# Mutations in a minibinder against a cyclophilin-like domain

A tryptophan on a loop was the most distinctive residue of the target site, which also held several other aromatic side chains and a glutamate on a strand. The target was a cyclophilin-like domain-containing protein from Pseudomonadota, and the binder was a helical minibinder of 92 residues. All structures and binding outcomes were computed, with no experimental measurement behind them.

Target sequence: MTEIRRNRTGTAMLIACLLAGGAEAADPETKGTEMTAIEVIVGDTVLPATLDDTPAGRDFAALLPLELTLSDYHGIEKIADLPRALDTTGAPASYKPETGDITLYAPWGNLAIFYKPFSDSHGLVRLGAFDGPIDALLTGGELPVRIERAD

Starting binder sequence: MTEEERSRIVEANSRLAYDIFREMREAGASDEEIRRVFRALFGAIARKYAGIELDDELESKMDGVLDYALEAPEPDEGVYPLFYRFLPRVLQ

Folding the sequences together gives this model.
């Protein structure tokens, strides 16, 4: 028995459908999330990625376009300095990176792209992740890339 | 130095830094005491392996690393990566 007091039109059916669809079971924070599509360009190869709708993810998107040179870090991640600090408001104190993650090492302010998993790390903030394979990033040495919004 | 040697130095000194941090936290050292010790520790590492002194920028970055470490409720293993990601910058 759904009680529809304020709304005599079809709006009650939409509300009931949302309830029946389990929308309330979903985390409300994820329901309002606006993800930003970006591209990481390595030579002629375009790698699609998606940034989280977080203060840090949005602030990273605000820096784009960027031209960076990625360096390898201990066979686990590719890093590059960013031109300024990012807003990490609300970020968890730590994060456990997975392959394909795009992250910030907040104490230094560098971008860190993981191509292998690593342990839970204080000061590491997830910005987003690649949407597909990242083999083009696995070249040794310094690797020039361009990062742009895909809009 | 070789990448293998650099990696061993980074791992060893990051583990040492974490062990010192954990011991000082468990002994009830103040944040100020910990910062003083870590300035001396990273200064010594920089001199020994890179032949440099910590400049104002590196000291500021080190203080930022310690901010994250000190905010952890417990000195758990998740603190180790803070030093592991910082030390290569000191040694470059």
């Amino acid at each position: 028995m759904t009680e529809i007091r304020r709304n005599r039109t079809g709006t009650a059916m939409l509300i009931a459908c949302l309830l029946a669809g389990g929308a309330e079971a979903a985390d409300p924070e994820t329901k309002g999330t606006e993800m930003t599509a970006i591209e990481v360009i390595v030579g002629d190869t375009v790698l699609p990625a998606t940034l989280d709708d977080t203060p840090a993810g949005r602030d990273f998107a605000a820096l784009l376009p960027l031209e960076l040179t990625l360096s390898d870090y201990h066979g686990i991640e590719k890093i590059a300095d960013l031109p300024r600090a990012l807003d990490t408001t609300g970020a968890p104190a730590s994060y456990k990176p997975e392959t394909g993650d795009i992250t910030l090492y907040a104490p230094w302010g560098n971008l860190a792209i993981f191509y292998k998993p690593f342990s839970d790390s204080h000061g590491l903030v997830r910005l987003g992740a690649f949407d597909g394979p990242i083999d083009a990033l696995l070249t040794g040495g310094e690797l020039p890339v361009r990062i742009e919004r895909a809009d | 130095m070789t990448e293998e040697e650099r990696s061993r130095i980074v791992e060893a000194n990051s583990r040492l830094a974490y062990d010192i941090f954990r011991e000082m936290r468990e002994a009830g050292a103040s944040d100020e005491e910990i910062r003083r010790v870590f300035r001396a520790l990273f200064g010594a590492i920089a001199r020994k392996y890179a032949g440099i002194e910590l400049d104002d920028e590196l000291e500021s970055k080190m203080d930022g690393v310690l901010d994250y470490a000190l905010e952890a409720p417990e000195p758990d293993e998740g603190v180790y990566p803070l030093f592991y990601r910082f030390l290569p910058r000191v040694l470059q």

In the starting model, binder helix 3 lay against the target loop carrying P107 and W108. Helix 4 ran from target H122 across Y105, F118 and E77 to Y73.

(1) V79S replaced a helix 4 valine that only grazed target H122. The mutation was predicted to be of no consequence for binding and was not kept. Serine made the same marginal contact, suggesting that this side chain contributed little.

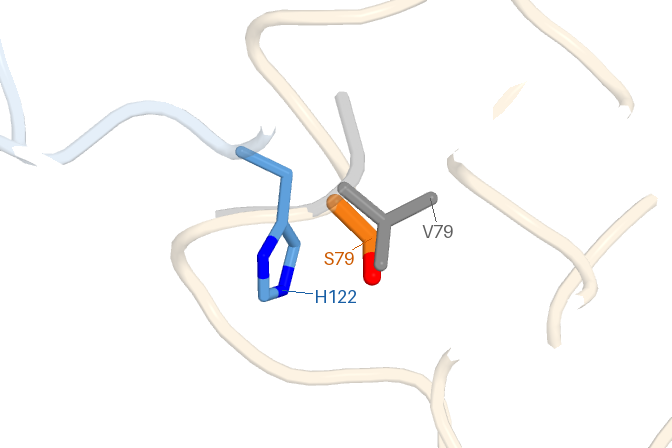
V79S beside target H122, with the old side chain in gray, the new one in orange and the target in blue. Throughout, dashed lines are the polar contacts of just the one model drawn; the discussion ignores those that don't recur across predictions.

(2) K61E and P81V were made together. In helix 3, K61 had rested on target W108 and hydrogen-bonded to its backbone, while P81 in helix 4 had lain against target F118 and S121. According to the prediction, the pair made the binder far worse at holding the target. No reliable bound arrangement emerged, so the charge reversal, the loss of the proline ring or both could have been responsible.

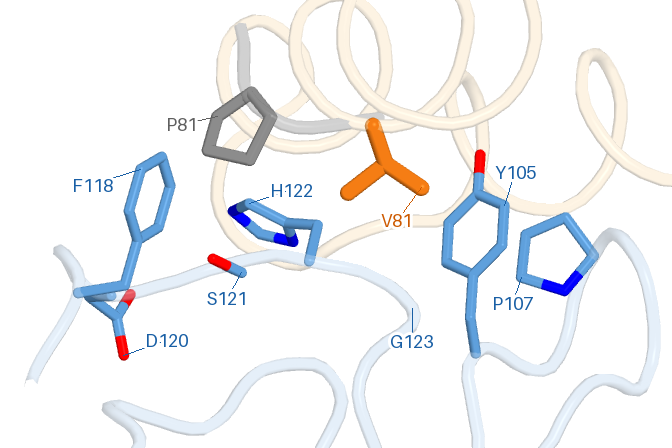
P81V laid onto the earlier design's pose, near target F118, S121 and H122.

(3) R85M replaced a helix 4 arginine that formed a salt bridge with target E77, hydrogen-bonded to S121 and contacted Y105, F114, F118 and L124. Introducing it brought a large decline in predicted binding. Methionine still reached the three aromatic rings but could not pair with the glutamate, suggesting that hydrophobic contact alone was insufficient here.

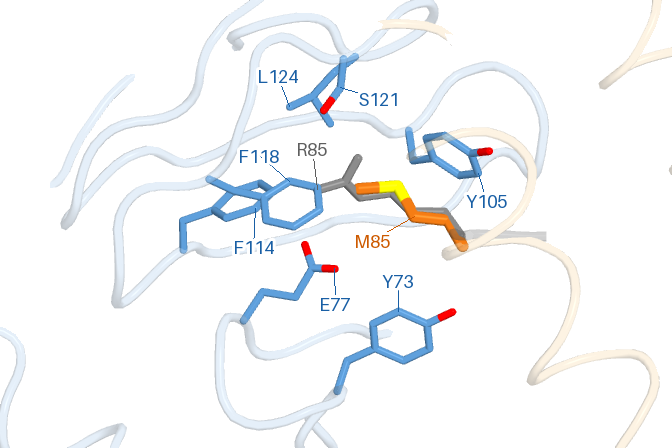
R85M among target E77, Y105, F114 and F118.

(4) G78S added a side chain in helix 4, where glycine formed a backbone-to-backbone hydrogen bond with target H122. In modelled binding, the mutant was improved, and it became the best design so far. Serine retained that bond and gained contact with target D120, while binder Y68 reached target H122 and helix 3 adjusted around target W108. A small polar side chain probably suited the space beside this polar loop.

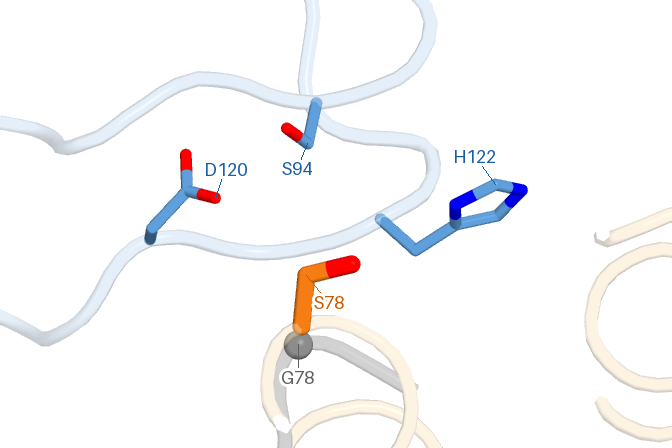
G78S beside target S94, D120 and H122.

(5) R85V was made in the G78S design, where the arginine paired with target E77, contacted Y105 and F118, and hydrogen-bonded through its backbone to Y73. This mutant was predicted to be a much weaker binder than the best design so far. It could not be placed on the target with confidence. The short, branched valine presumably lacked both the reach and the polarity to engage target E77.

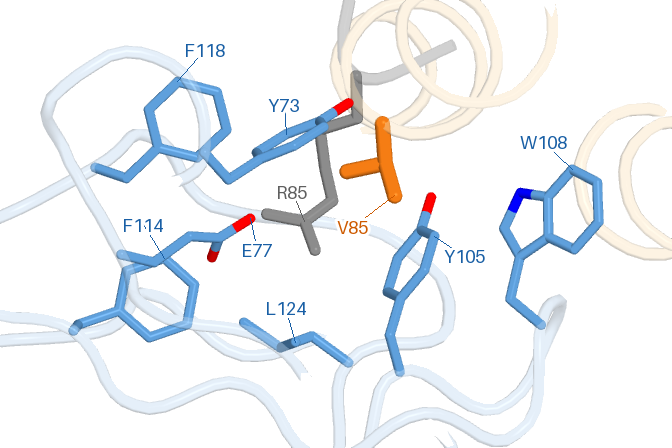
R85V with target Y73, E77, Y105 and F118.

(6) Y68F and P88G were combined. Y68 in helix 3 had contacted target A106, P107, H122 and G123, and P88 in helix 4 had rested on target Y73 and H74. The computed consequence was strengthened binding, and both mutations were carried forward with G78S. Phenylalanine kept the same partners, whereas glycine only brushed those of the proline. The tyrosine hydroxyl may have been costly to bury, or removing proline may have relaxed the helix, but neither mutation was tested alone.

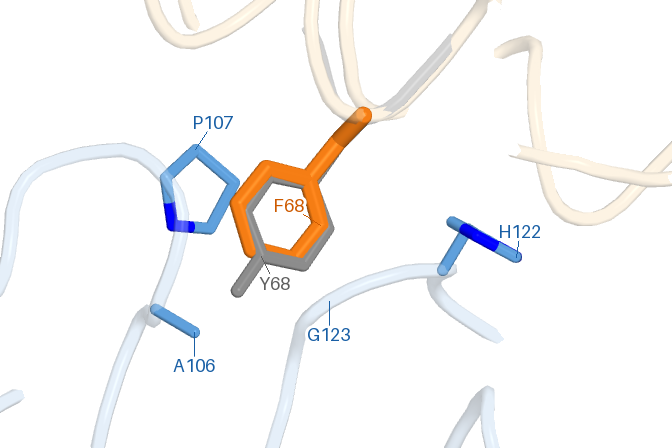
Y68F against target A106, P107, H122 and G123.

(7) S78Y enlarged the serine that touched target D120 and shared a backbone hydrogen bond with H122. The mutation amounted to a large loss for predicted binding. Tyrosine lay against target H122, but the hydrogen bond and the D120 contact disappeared and the binder shifted, bringing its E57 near the like-charged target D81. The ring was probably too bulky to let the two backbones meet.

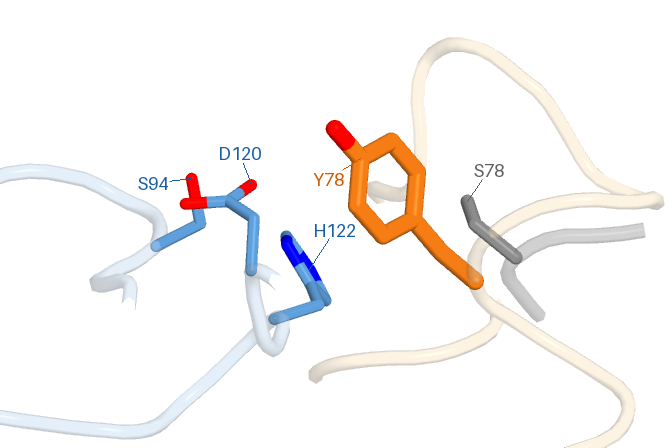
S78Y near target S94, D120 and H122, with the old binder laid onto the new pose.

(8) G64A and R85Y altered a helix 3 glycine that scarcely reached target P107 and the arginine that engaged target Y73, E77 and Y105. The prediction was that they left the binder worse at holding the target. Alanine settled against target P107, while tyrosine hydrogen-bonded to target E77 and contacted Y73, Y105, W108 and F118. These added contacts did not explain the loss, although crowding at either position was possible.

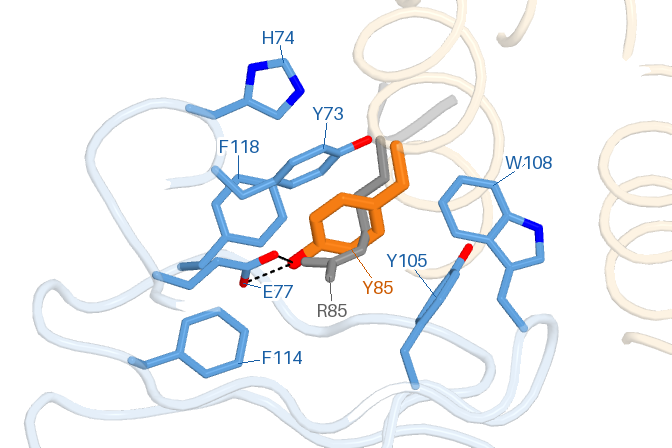
R85Y among target Y73, E77, Y105, W108 and F118.

(9) A29R changed a binder loop residue that had no lasting contact with the target. Its introduction produced no appreciable shift in computed binding, and it was not retained. Arginine also found no stable partner, probably because the loop lay away from the interface.

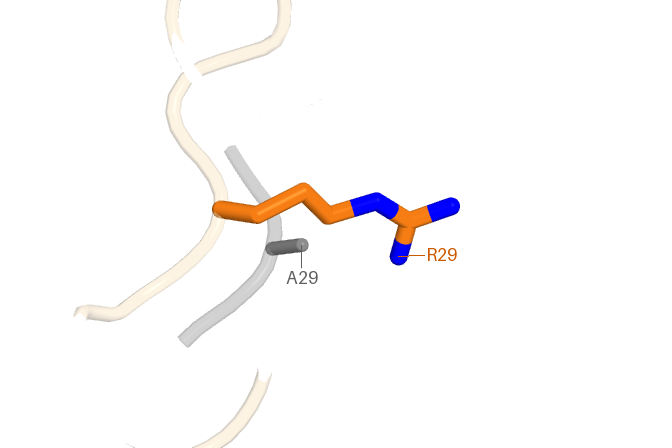
A29R, with no target residue close enough to be drawn.

(10) F68Y and S78G restored two starting residues. F68 had contacted target A106, P107, H122 and G123, and S78 had engaged target D120 and H122. In terms of predicted binding, the mutant was severely impaired. Tyrosine lost target H122 and glycine lost target D120, although the backbone hydrogen bond survived and binder D76 gained a bond to target H122. This suggested that close packing on that loop mattered and that P88G alone could not sustain the earlier gains.

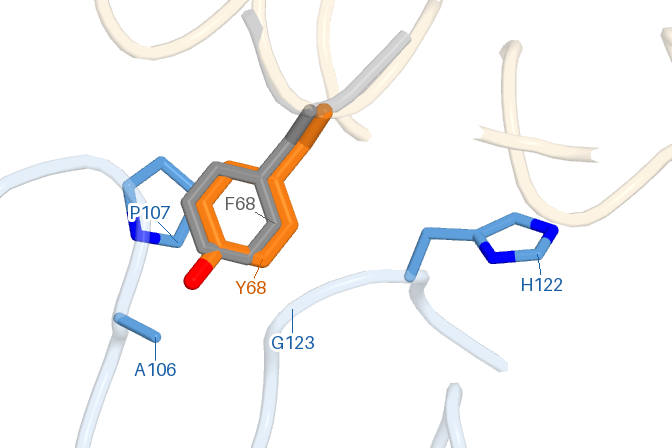
F68Y beside target A106, P107, H122 and G123.

(11) L82I exchanged a helix 4 leucine, seated against target Y105 and H122, for its isomer. The mutant was modelled as a far weaker binder than the best design so far. Isoleucine kept target H122 but lost Y105, and new contacts elsewhere, including a salt bridge from binder R89 to target D81, did not compensate. Branching nearer the backbone probably gave the wrong shape for reaching the tyrosine ring.

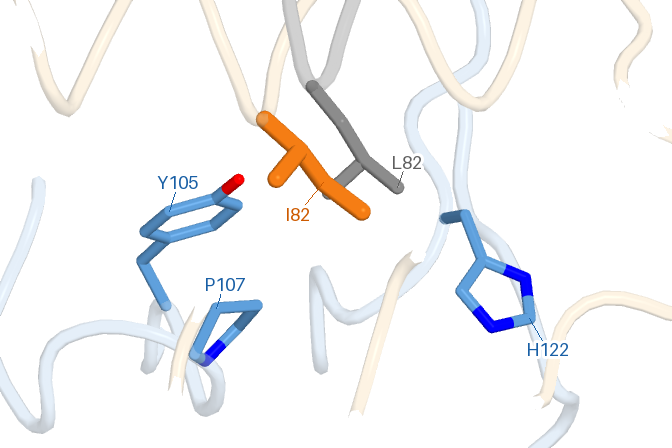
L82I with target Y105, P107 and H122.

(12) G64F and S78T enlarged the glycine at the edge of target P107 and the serine adjoining target D120 and H122. The predicted consequence was greatly weakened binding. Threonine preserved the serine's contacts and phenylalanine met target P107, but binder V65 came away from target W108. The new ring may have displaced helix 3, though a cost from threonine's extra methyl group could not be excluded.

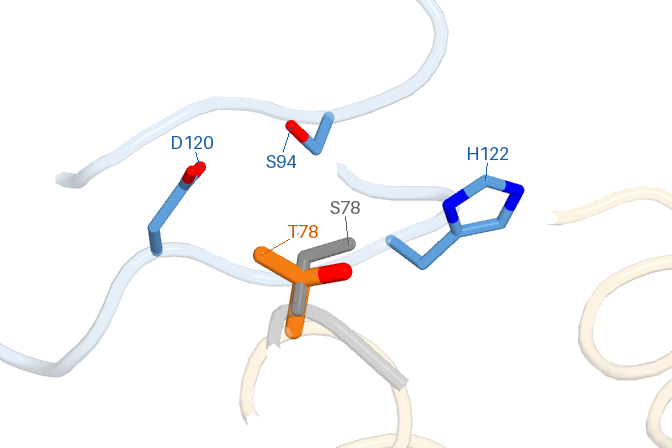
S78T beside target S94, D120 and H122.

(13) Y84R and R89G replaced helix 4 residues that rested on target F118 and Y73, respectively. The pair represented a loss for modelled binding. R84 only skimmed target H74, and G89 hardly reached target Y73 and H74. Reduced packing on the aromatic rings was a likely cause, but it could not be assigned to one mutation.

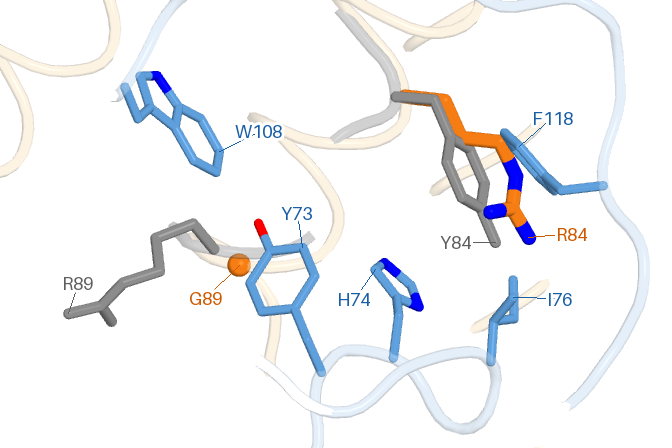
Y84R and R89G near target Y73, H74 and F118.

(14) G64H and F86Y changed the glycine bordering target P107 and a helix 4 phenylalanine lying on target W108. By the prediction, they made the binder much worse at holding the target. Histidine contacted target P107 and hydrogen-bonded to its backbone, and tyrosine stayed on target W108, but binder V65 again lost that tryptophan. Bulk at position 64 or a poorly accommodated hydroxyl at position 86 could have been the cause.

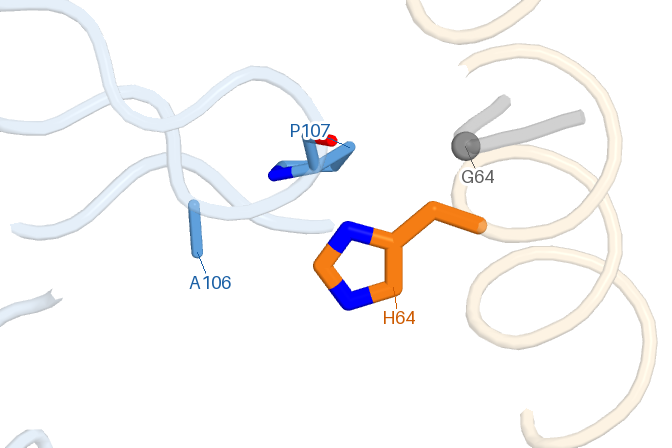
G64H beside target A106 and P107.

(15) R85H and R89M replaced two arginines, the first engaging target Y73, E77 and Y105 and the second resting on Y73. Introducing both gave essentially no shift in predicted binding, and neither was kept. Histidine hydrogen-bonded to target E77 and contacted Y73, Y105 and F118, while methionine reached target W108 and bonded through its backbone to Y73. A compact hydrogen-bonding ring may have substituted for the salt bridge, or methionine may have offset a loss.

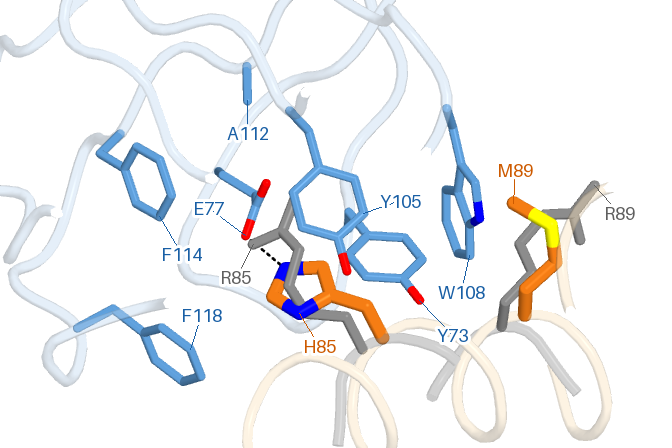
R85H and R89M among target Y73, E77, Y105, W108 and F118.

The best design overall was mutant 6, which carried Y68F, G78S and P88G. It was predicted to bind better than the starting design, and its interface was modelled with confidence.

Final binder sequence: MTEEERSRIVEANSRLAYDIFREMREAGASDEEIRRVFRALFGAIARKYAGIELDDELESKMDGVLDFALEAPEPDESVYPLFYRFLGRVLQ

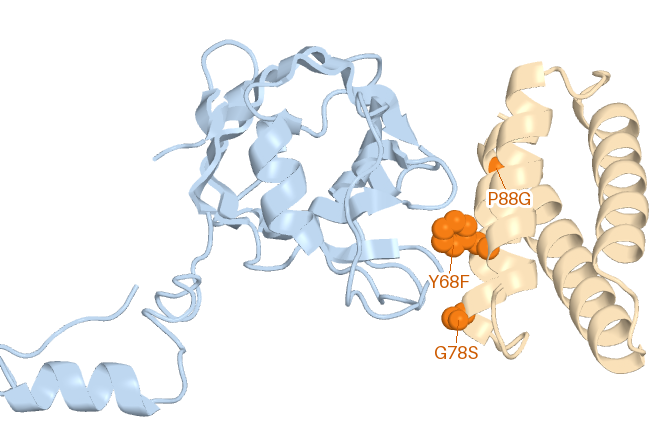
The final complex, with the target in pale blue, the binder in pale orange and the side chains that differ from the start as orange spheres.

The predictions favored a binder whose helix 4 carried most of the interface. They preferred a small serine at position 78 beside target D120 and H122, leucine at 82 against target Y105, and a residue at 85 able both to lie among aromatic rings and to bond to target E77. Arginine served there, as did histidine when accompanied by R89M. On helix 3, phenylalanine at 68 spanned the target's P107 and H122 loops, while binder K61 and V65 joined F86 of helix 4 around target W108. Binder P81, Y84 and R89 completed the packing on target F118 and Y73.

The predictions disfavored a bulky ring at binder position 78, isoleucine at 82 and purely hydrophobic residues at 85. Enlarging G64, combining K61E with P81V and combining Y84R with R89G also appeared best avoided, although that evidence came only from double mutants.